Engineer: What is the target?

Analyst: It is a DUF4440 domain-containing protein from Paramuricea clavata, possibly just one domain of the full protein.

Engineer: Here are the sequences.

Target: MADVKAELQSRVAKLGECFVDKKPEEIINFYTDDCRVLPPGAPAVQGKEALKAFFGAMMKFVEKVDKVENNVLEIISMDGDLATSMNTDTTYDADGKIVVTNKSLTVWKKVDGLWQIHWTAWNGDKAAPTPA

Starting minibinder, 94 residues: SIDLDNAYEAMRGGNFAVALKYFERILNKIEKEGKEEEYQDVLEGIYGILEFLAQTDPEIKKIAEELKKKLDNGEKVTVEELKKALEAIRKALQ

The predicted pose of the binder on its target:
Amino acid sequence: MADVKAELQSRVAKLGECFVDKKPEEIINFYTDDCRVLPPGAPAVQGKEALKAFFGAMMKFVEKVDKVENNVLEIISMDGDLATSMNTDTTYDADGKIVVTNKSLTVWKKVDGLWQIHWTAWNGDKAAPTPA
Amino acid sequence: SIDLDNAYEAMRGGNFAVALKYFERILNKIEKEGKEEEYQDVLEGIYGILEFLAQTDPEIKKIAEELKKKLDNGEKVTVEELKKALEAIRKALQ
């Protein structure tokens, strides 16, 4: 359990670097081929090609992003090659200001000895702002 | 601007529906006041969402291809065209 948590933590830390570096083609390699990603305000994303387009769109405004901090807070369950975790992620700008903080439920699948994200759903810690 | 900051936060969080609301507010300001400083940011945001939805929506794919053709030809995409693309995205997200 502790070794798996450290491994998952290393995976999400590297994923965060890819977001900062705006490399959607590298980001998709953290996910299984038949992955599903469930964002809060867009349709479910199935598979790596759609995921690449989704993260490409998401990252269009990241030129001022300085840091993405991803944390595996808790492993909820493990069974063989499957693990489920609760994660958080926080995006910071160059001034150290928080842009967004999310919480997520992530299902991991071990494929060829490497833990990959199989399903994930996230939402923000704050209510989405409503324009006047 | 605050609207762009809010669109940025929404985009980074994967909440494209909320981001569109702020993009529309920015487009309205460009149209009414001529403040085009944020035009490129809005174009890129809308186009990115179009490319994502085009993966599964043929009507969105046509719109994305039309915009890409104009951009490749050095043609300006008008605010009116961006608003039409925004409305198509909004319908697809409902």

Where does the binder sit?

Analyst: On a largely nonpolar site comprising the target's Pro39 to Val45 loop, a helix bearing Phe54 and Phe61, strand residues including Val100 and Trp122, and the tail around Pro131. All structures and binding effects here are computed, not measured. Each mutant is compared with the reference, the best binder so far.

Engineer: What does Arg25Ile do in the binder's second helix?

Analyst: Predicted affinity is about the same, so the reference stays. Both side chains rest against target Pro131, a contact that apparently needs no positive charge.

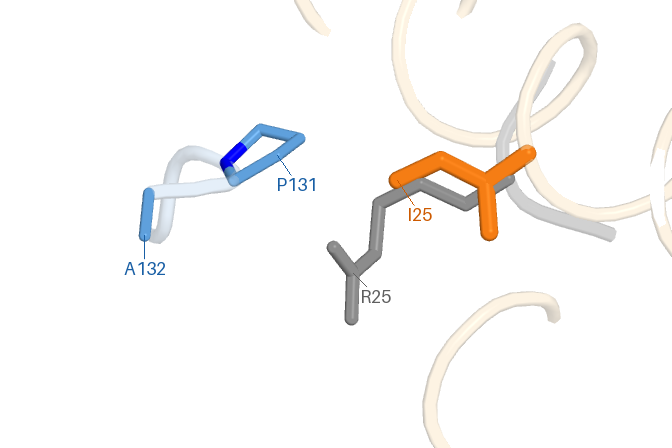
Arg25Ile beside target Pro131 and Ala132, with the old side chain gray, the new one orange and target residues blue. These views use one predicted model apiece and draw its polar contacts as dashes; the text counts only contacts that most of the models share.

Engineer: And Arg12Phe, in the first helix?

Analyst: It is predicted to be tolerated, without displacing the reference. Arginine hydrogen-bonds to target Thr91 and touches Val100. Phenylalanine gives up the bond but lies against target Phe19, Val65, Val68 and Thr91, so new nonpolar contact may offset the loss.

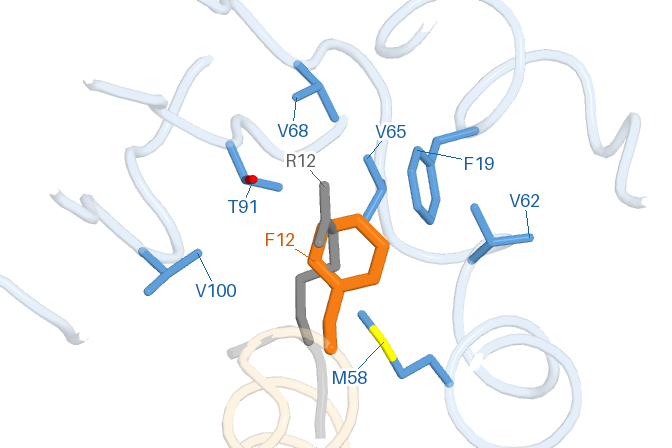
Arg12Phe with target Phe19, Val65, Val68, Thr91 and Val100.

Engineer: What about Phe16Gln/Phe52Tyr, in the second and third helices?

Analyst: This mutant is predicted to bind worse and is dropped. Binder Phe16 lies against target Ala42, Phe54, Ala57 and Met58, whereas glutamine reaches only Gly41. Binder Tyr52 adds a hydrogen bond to the target's Pro43 backbone but loses Ala53, and the pose shifts. Removing a ring from a hydrophobic patch is a plausible cost, though either mutation could be responsible.

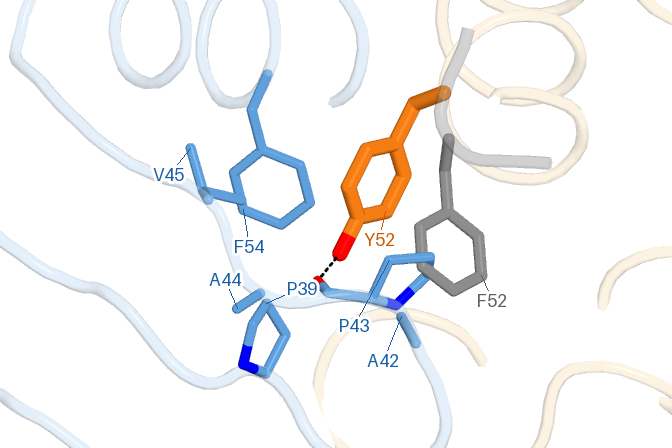
Phe52Tyr near target Pro43, Val45 and Phe54, with the old binder overlaid on the new pose.

Engineer: How does Leu93Met fare in the fifth helix?

Analyst: Predicted affinity is higher, and this becomes the reference. Both residues touch target Pro43, while binder Arg12 gains contact with target Phe19. Flexible methionine may fit the proline better, but the contacts do not settle the cause.

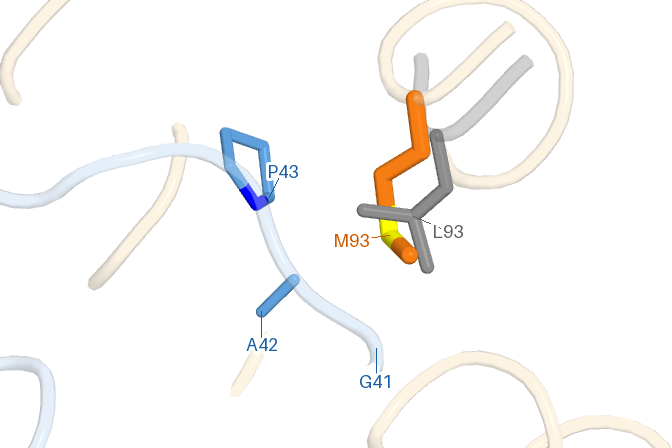
Leu93Met beside target Gly41, Ala42 and Pro43.

Engineer: What happens with Ile2Glu, near the binder's N-terminus?

Analyst: It scores level with the reference and is not kept. Neither residue makes lasting contact with the target, which probably explains why the added charge matters little.

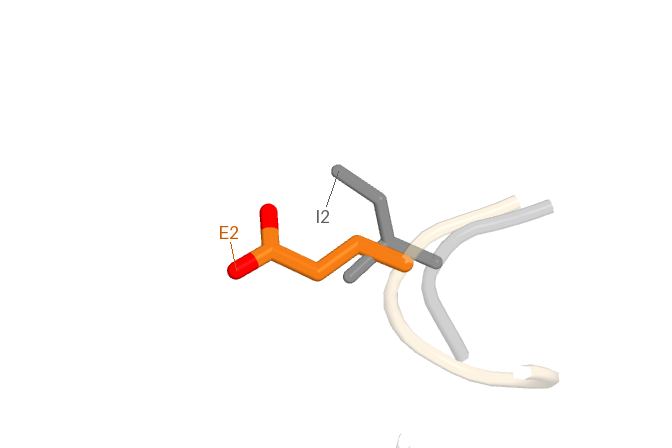
Ile2Glu, with no target residue close enough to draw.

Engineer: And Gly14Asp, in the loop after the first helix?

Analyst: That is a large predicted loss, so glycine stays. Aspartate keeps glycine's backbone hydrogen bond to target Gly41, touches Pro40, Phe54 and Met58, and hydrogen-bonds to Trp122. Despite these additions, burying a charge among nonpolar groups is probably costly. Binder Met11 also loses target Ala57, and binder Arg12 loses its bond to target Thr91.

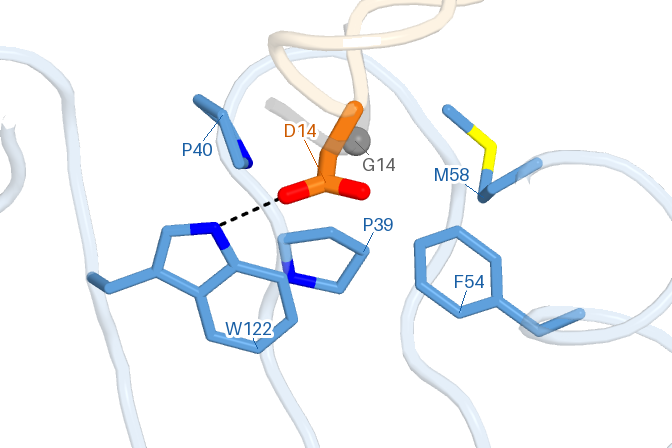
Gly14Asp among target Pro40, Phe54, Met58 and Trp122.

Engineer: What does Phe16Val/Phe52Trp do?

Analyst: It scores below the reference and is set aside. Binder Val16 only grazes target Gly41, losing the ring's contacts and the backbone bond. Binder Trp52 reaches target Pro39, Ala42 and Pro43, bonding to the Pro43 backbone, but leaves Ala53. The pose shifts again. Extra bulk at 52 seems not to replace the ring at 16, although the effects cannot be separated.

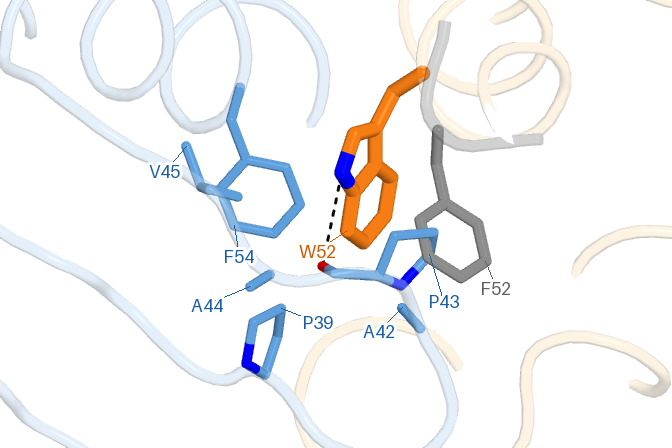
Phe52Trp near target Pro39, Pro43, Val45 and Phe54, with the old binder overlaid on the new pose.

Engineer: What about Gly13Ala/Lys21Met, in the first and second helices?

Analyst: The pair is predicted to be advantageous, and both enter the reference. Binder Ala13 retains the backbone hydrogen bond to target Trp122. Binder Met21 touches target Thr130 as well as Pro131, which lysine already reached. Meanwhile, binder Arg12 leaves target Phe19 and Thr91. Alanine may steady the helix and methionine may suit the uncharged tail, but neither can be credited alone.

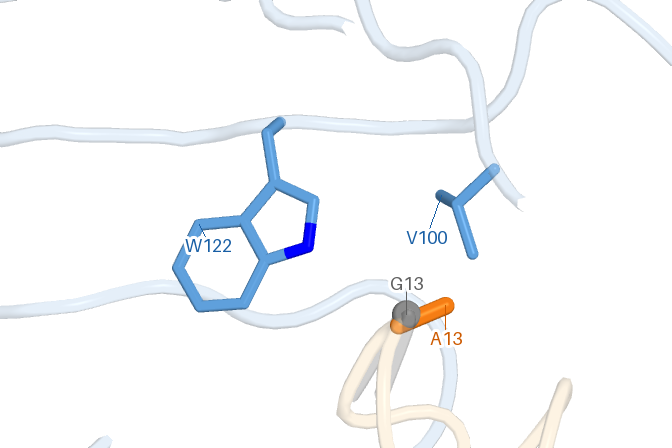
Gly13Ala beside target Val100 and Trp122.

Engineer: And Asn15Asp/Phe16Tyr, where the loop meets the second helix?

Analyst: Predicted affinity hardly moves, so the reference stands. Binder Asp15 touches target Gly41, as asparagine does. Binder Tyr16 keeps the Gly41 backbone bond and contacts with target Ala42, Phe54 and Ala57, adding hydrogen bonds to the backbone at Phe54 and Met58. Preserving the ring probably preserves the fit.

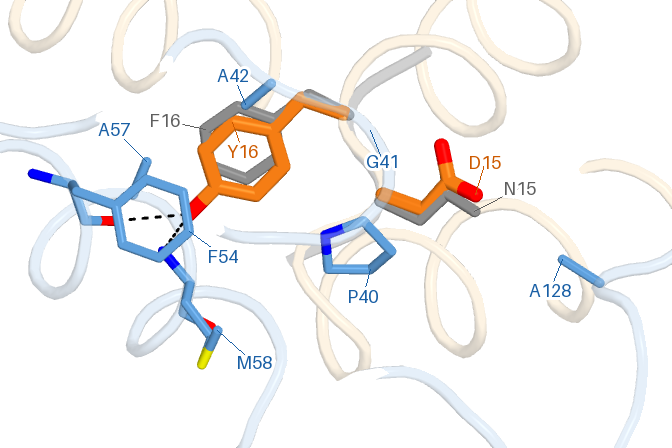
Asn15Asp/Phe16Tyr with target Gly41, Ala42, Phe54, Ala57 and Met58.

Engineer: How does Arg12Ile compare?

Analyst: It gives a predicted gain and becomes the reference. By now, arginine bonds to the target's Phe61 backbone and touches Val65. Isoleucine instead nestles against target Phe19, Phe61 and Val100, and binder Glu9 gains target Val99. Phenylalanine brought no gain in an earlier background, so compact shape may matter along with hydrophobicity.

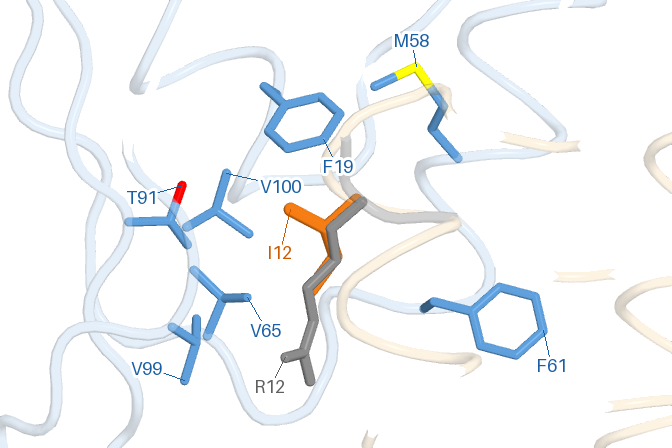
Arg12Ile among target Phe19, Phe61, Val65 and Val100.

Engineer: What about Asn15Pro, in the loop?

Analyst: Predicted affinity is much lower, and asparagine stays. Asparagine only brushes target Pro40, Gly41 and Ala128, and proline brushes Pro40 alone. However, contacts rearrange along the binder's first helix, with Tyr8, Glu9 and Met11 losing target Lys64, Val99 and Ala57, respectively. Since aspartate was tolerated in a pair, proline's backbone restriction is the likely problem.

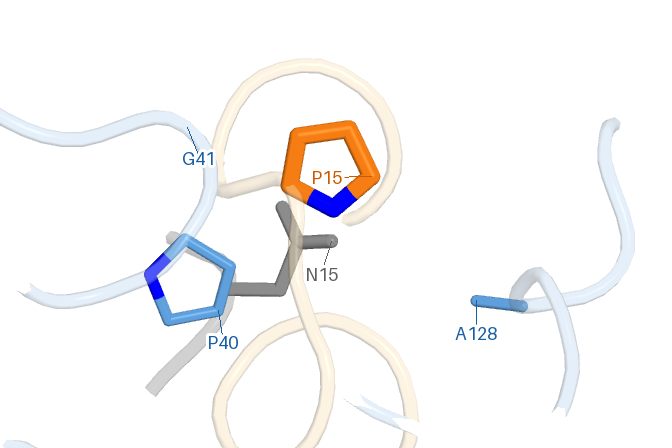
Asn15Pro near target Pro40, Gly41 and Ala128.

Engineer: And Tyr8Met/Tyr22Lys, in the first two helices?

Analyst: The prediction is essentially unchanged, and both tyrosines stay. Binder Met8 keeps the contacts with target Phe61 and Lys64. Binder Lys22 trades tyrosine's contacts with target Pro129 and Pro131, including a bond to the Pro129 backbone, for a hydrogen bond to the Thr130 backbone. Neither ring seems essential, though opposing effects could cancel.

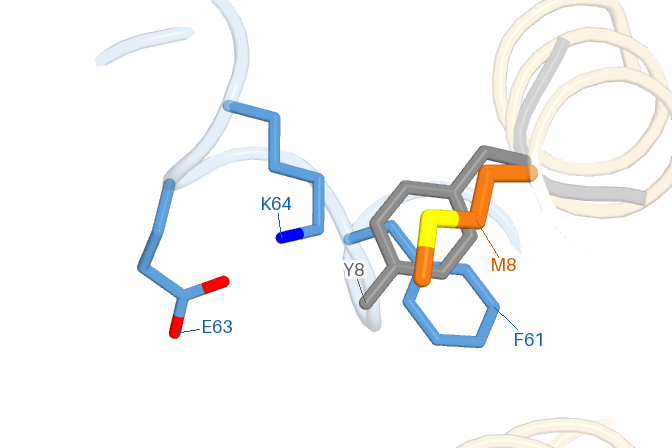
Tyr8Met beside target Phe61, Glu63 and Lys64.

Engineer: What does Ala13Ser do?

Analyst: It is predicted to be neutral, so alanine remains. Both residues bond to target Trp122 through their backbone, and the hydroxyl appears to add nothing.

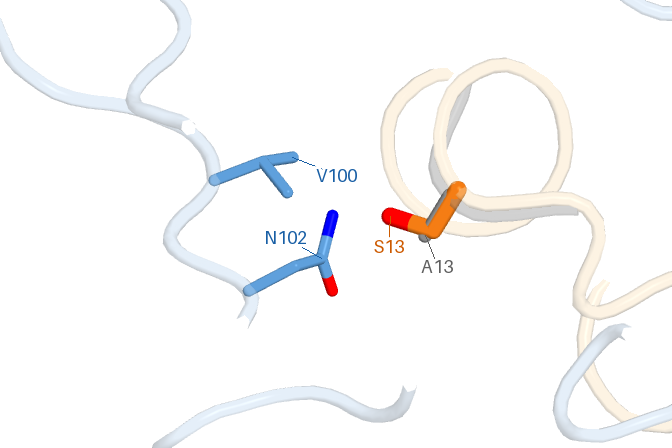
Ala13Ser near target Val100 and Asn102.

Engineer: How about Phe23Ile, in the second helix?

Analyst: It is predicted to be damaging and is not adopted. Phenylalanine meets target Phe61, while isoleucine has no stable target contact. Binder Ile12 loses that partner too, suggesting that the ring supports a shared hydrophobic cluster.

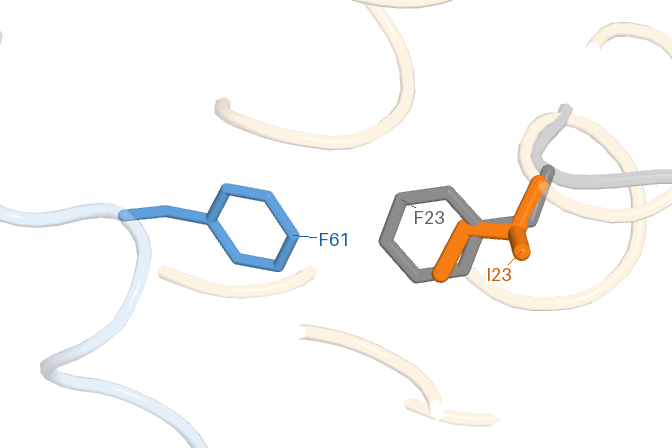
Phe23Ile with target Phe61.

Engineer: And Phe23Leu?

Analyst: This one is predicted to bind far worse, so phenylalanine stays. Leucine still touches target Phe61, but binder Tyr8, Met11 and Ile12 lose target Lys64, Ala57 and Phe61, respectively. Both substitutions suggest that the aromatic shape helps seat the first helix, and that merely reaching the target is not enough.

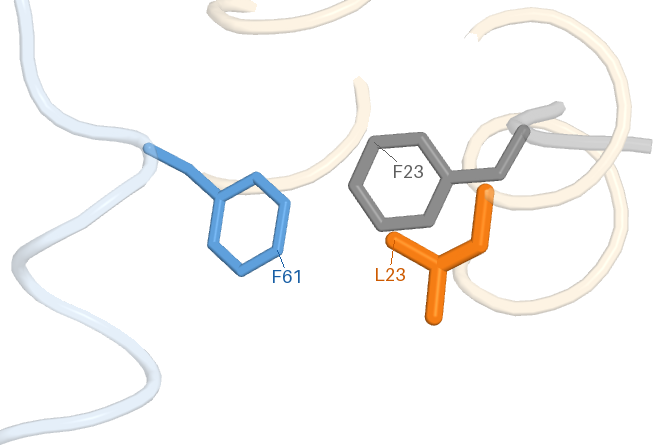
Phe23Leu with target Phe61.

Engineer: What happens with Ala17Pro/Arg25Gln, both in the second helix?

Analyst: The result is a predicted loss, and neither is kept. Binder Gln25 maintains contact with target Pro131. Binder Pro17 still touches target Gly41 but lacks the amide hydrogen for alanine's backbone bond, and binder Phe16 loses its own bond to that glycine. Proline is the likelier cause, as position 25 tolerated isoleucine, but it is not isolated here.

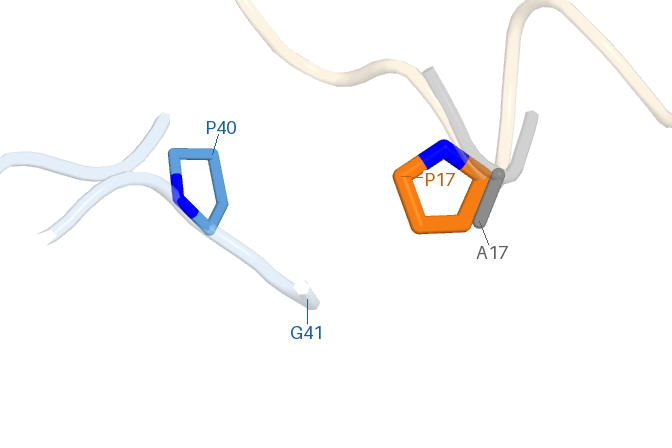
Ala17Pro beside target Pro40 and Gly41.

Engineer: And Phe52Met, in the third helix?

Analyst: It scores far below the reference and is discarded. Phenylalanine spans target Val45, Ala53 and Phe54, while methionine loses Val45. A broad, rigid ring probably bridges the target's loop and helix better than a flexible chain.

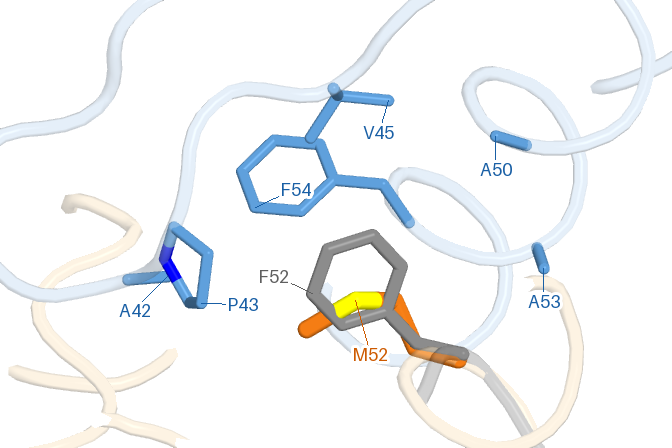
Phe52Met with target Val45, Ala53 and Phe54.

Engineer: Which design is best overall?

Analyst: The one carrying Arg12Ile/Gly13Ala/Lys21Met/Leu93Met. It is predicted to bind far better than the start, with a confidently modelled interface.

Final binder: SIDLDNAYEAMIAGNFAVALMYFERILNKIEKEGKEEEYQDVLEGIYGILEFLAQTDPEIKKIAEELKKKLDNGEKVTVEELKKALEAIRKAMQ

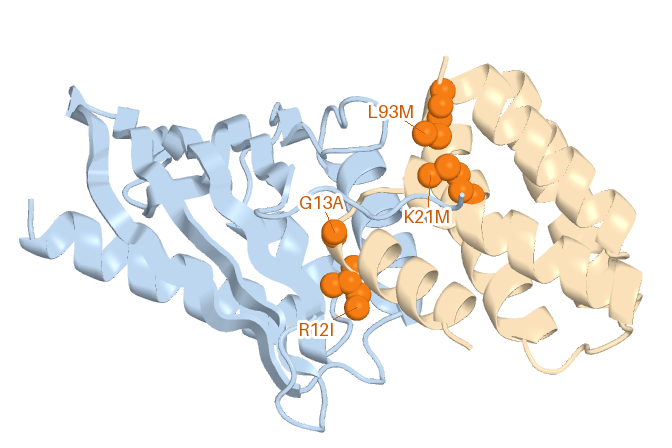
The final complex, with the target pale blue, the binder pale orange and side chains that differ from the start as orange spheres.

Engineer: What does this target want from a binder?

Analyst: The predictions favor nonpolar side chains around a backbone grip on the target's loop. That means phenylalanine at binder positions 23, facing target Phe61, and 52, spanning target Val45, Ala53 and Phe54. Position 16 appears to need an aromatic ring, though it only ever changed in pairs. Isoleucine suits position 12, against target Phe19, Phe61 and Val100, and methionine suits 93, against target Pro43. Alanine at 13 and methionine at 21 are favored together, while binder positions 2 and 25, and perhaps 8 and 22, are more permissive.

The predictions also favor keeping glycine at 14 and the backbone bonds from binder positions 16 and 17 to target Gly41. They argue against aspartate at 14, proline at 15 and probably 17, and aliphatic replacements for the rings at 23 and 52.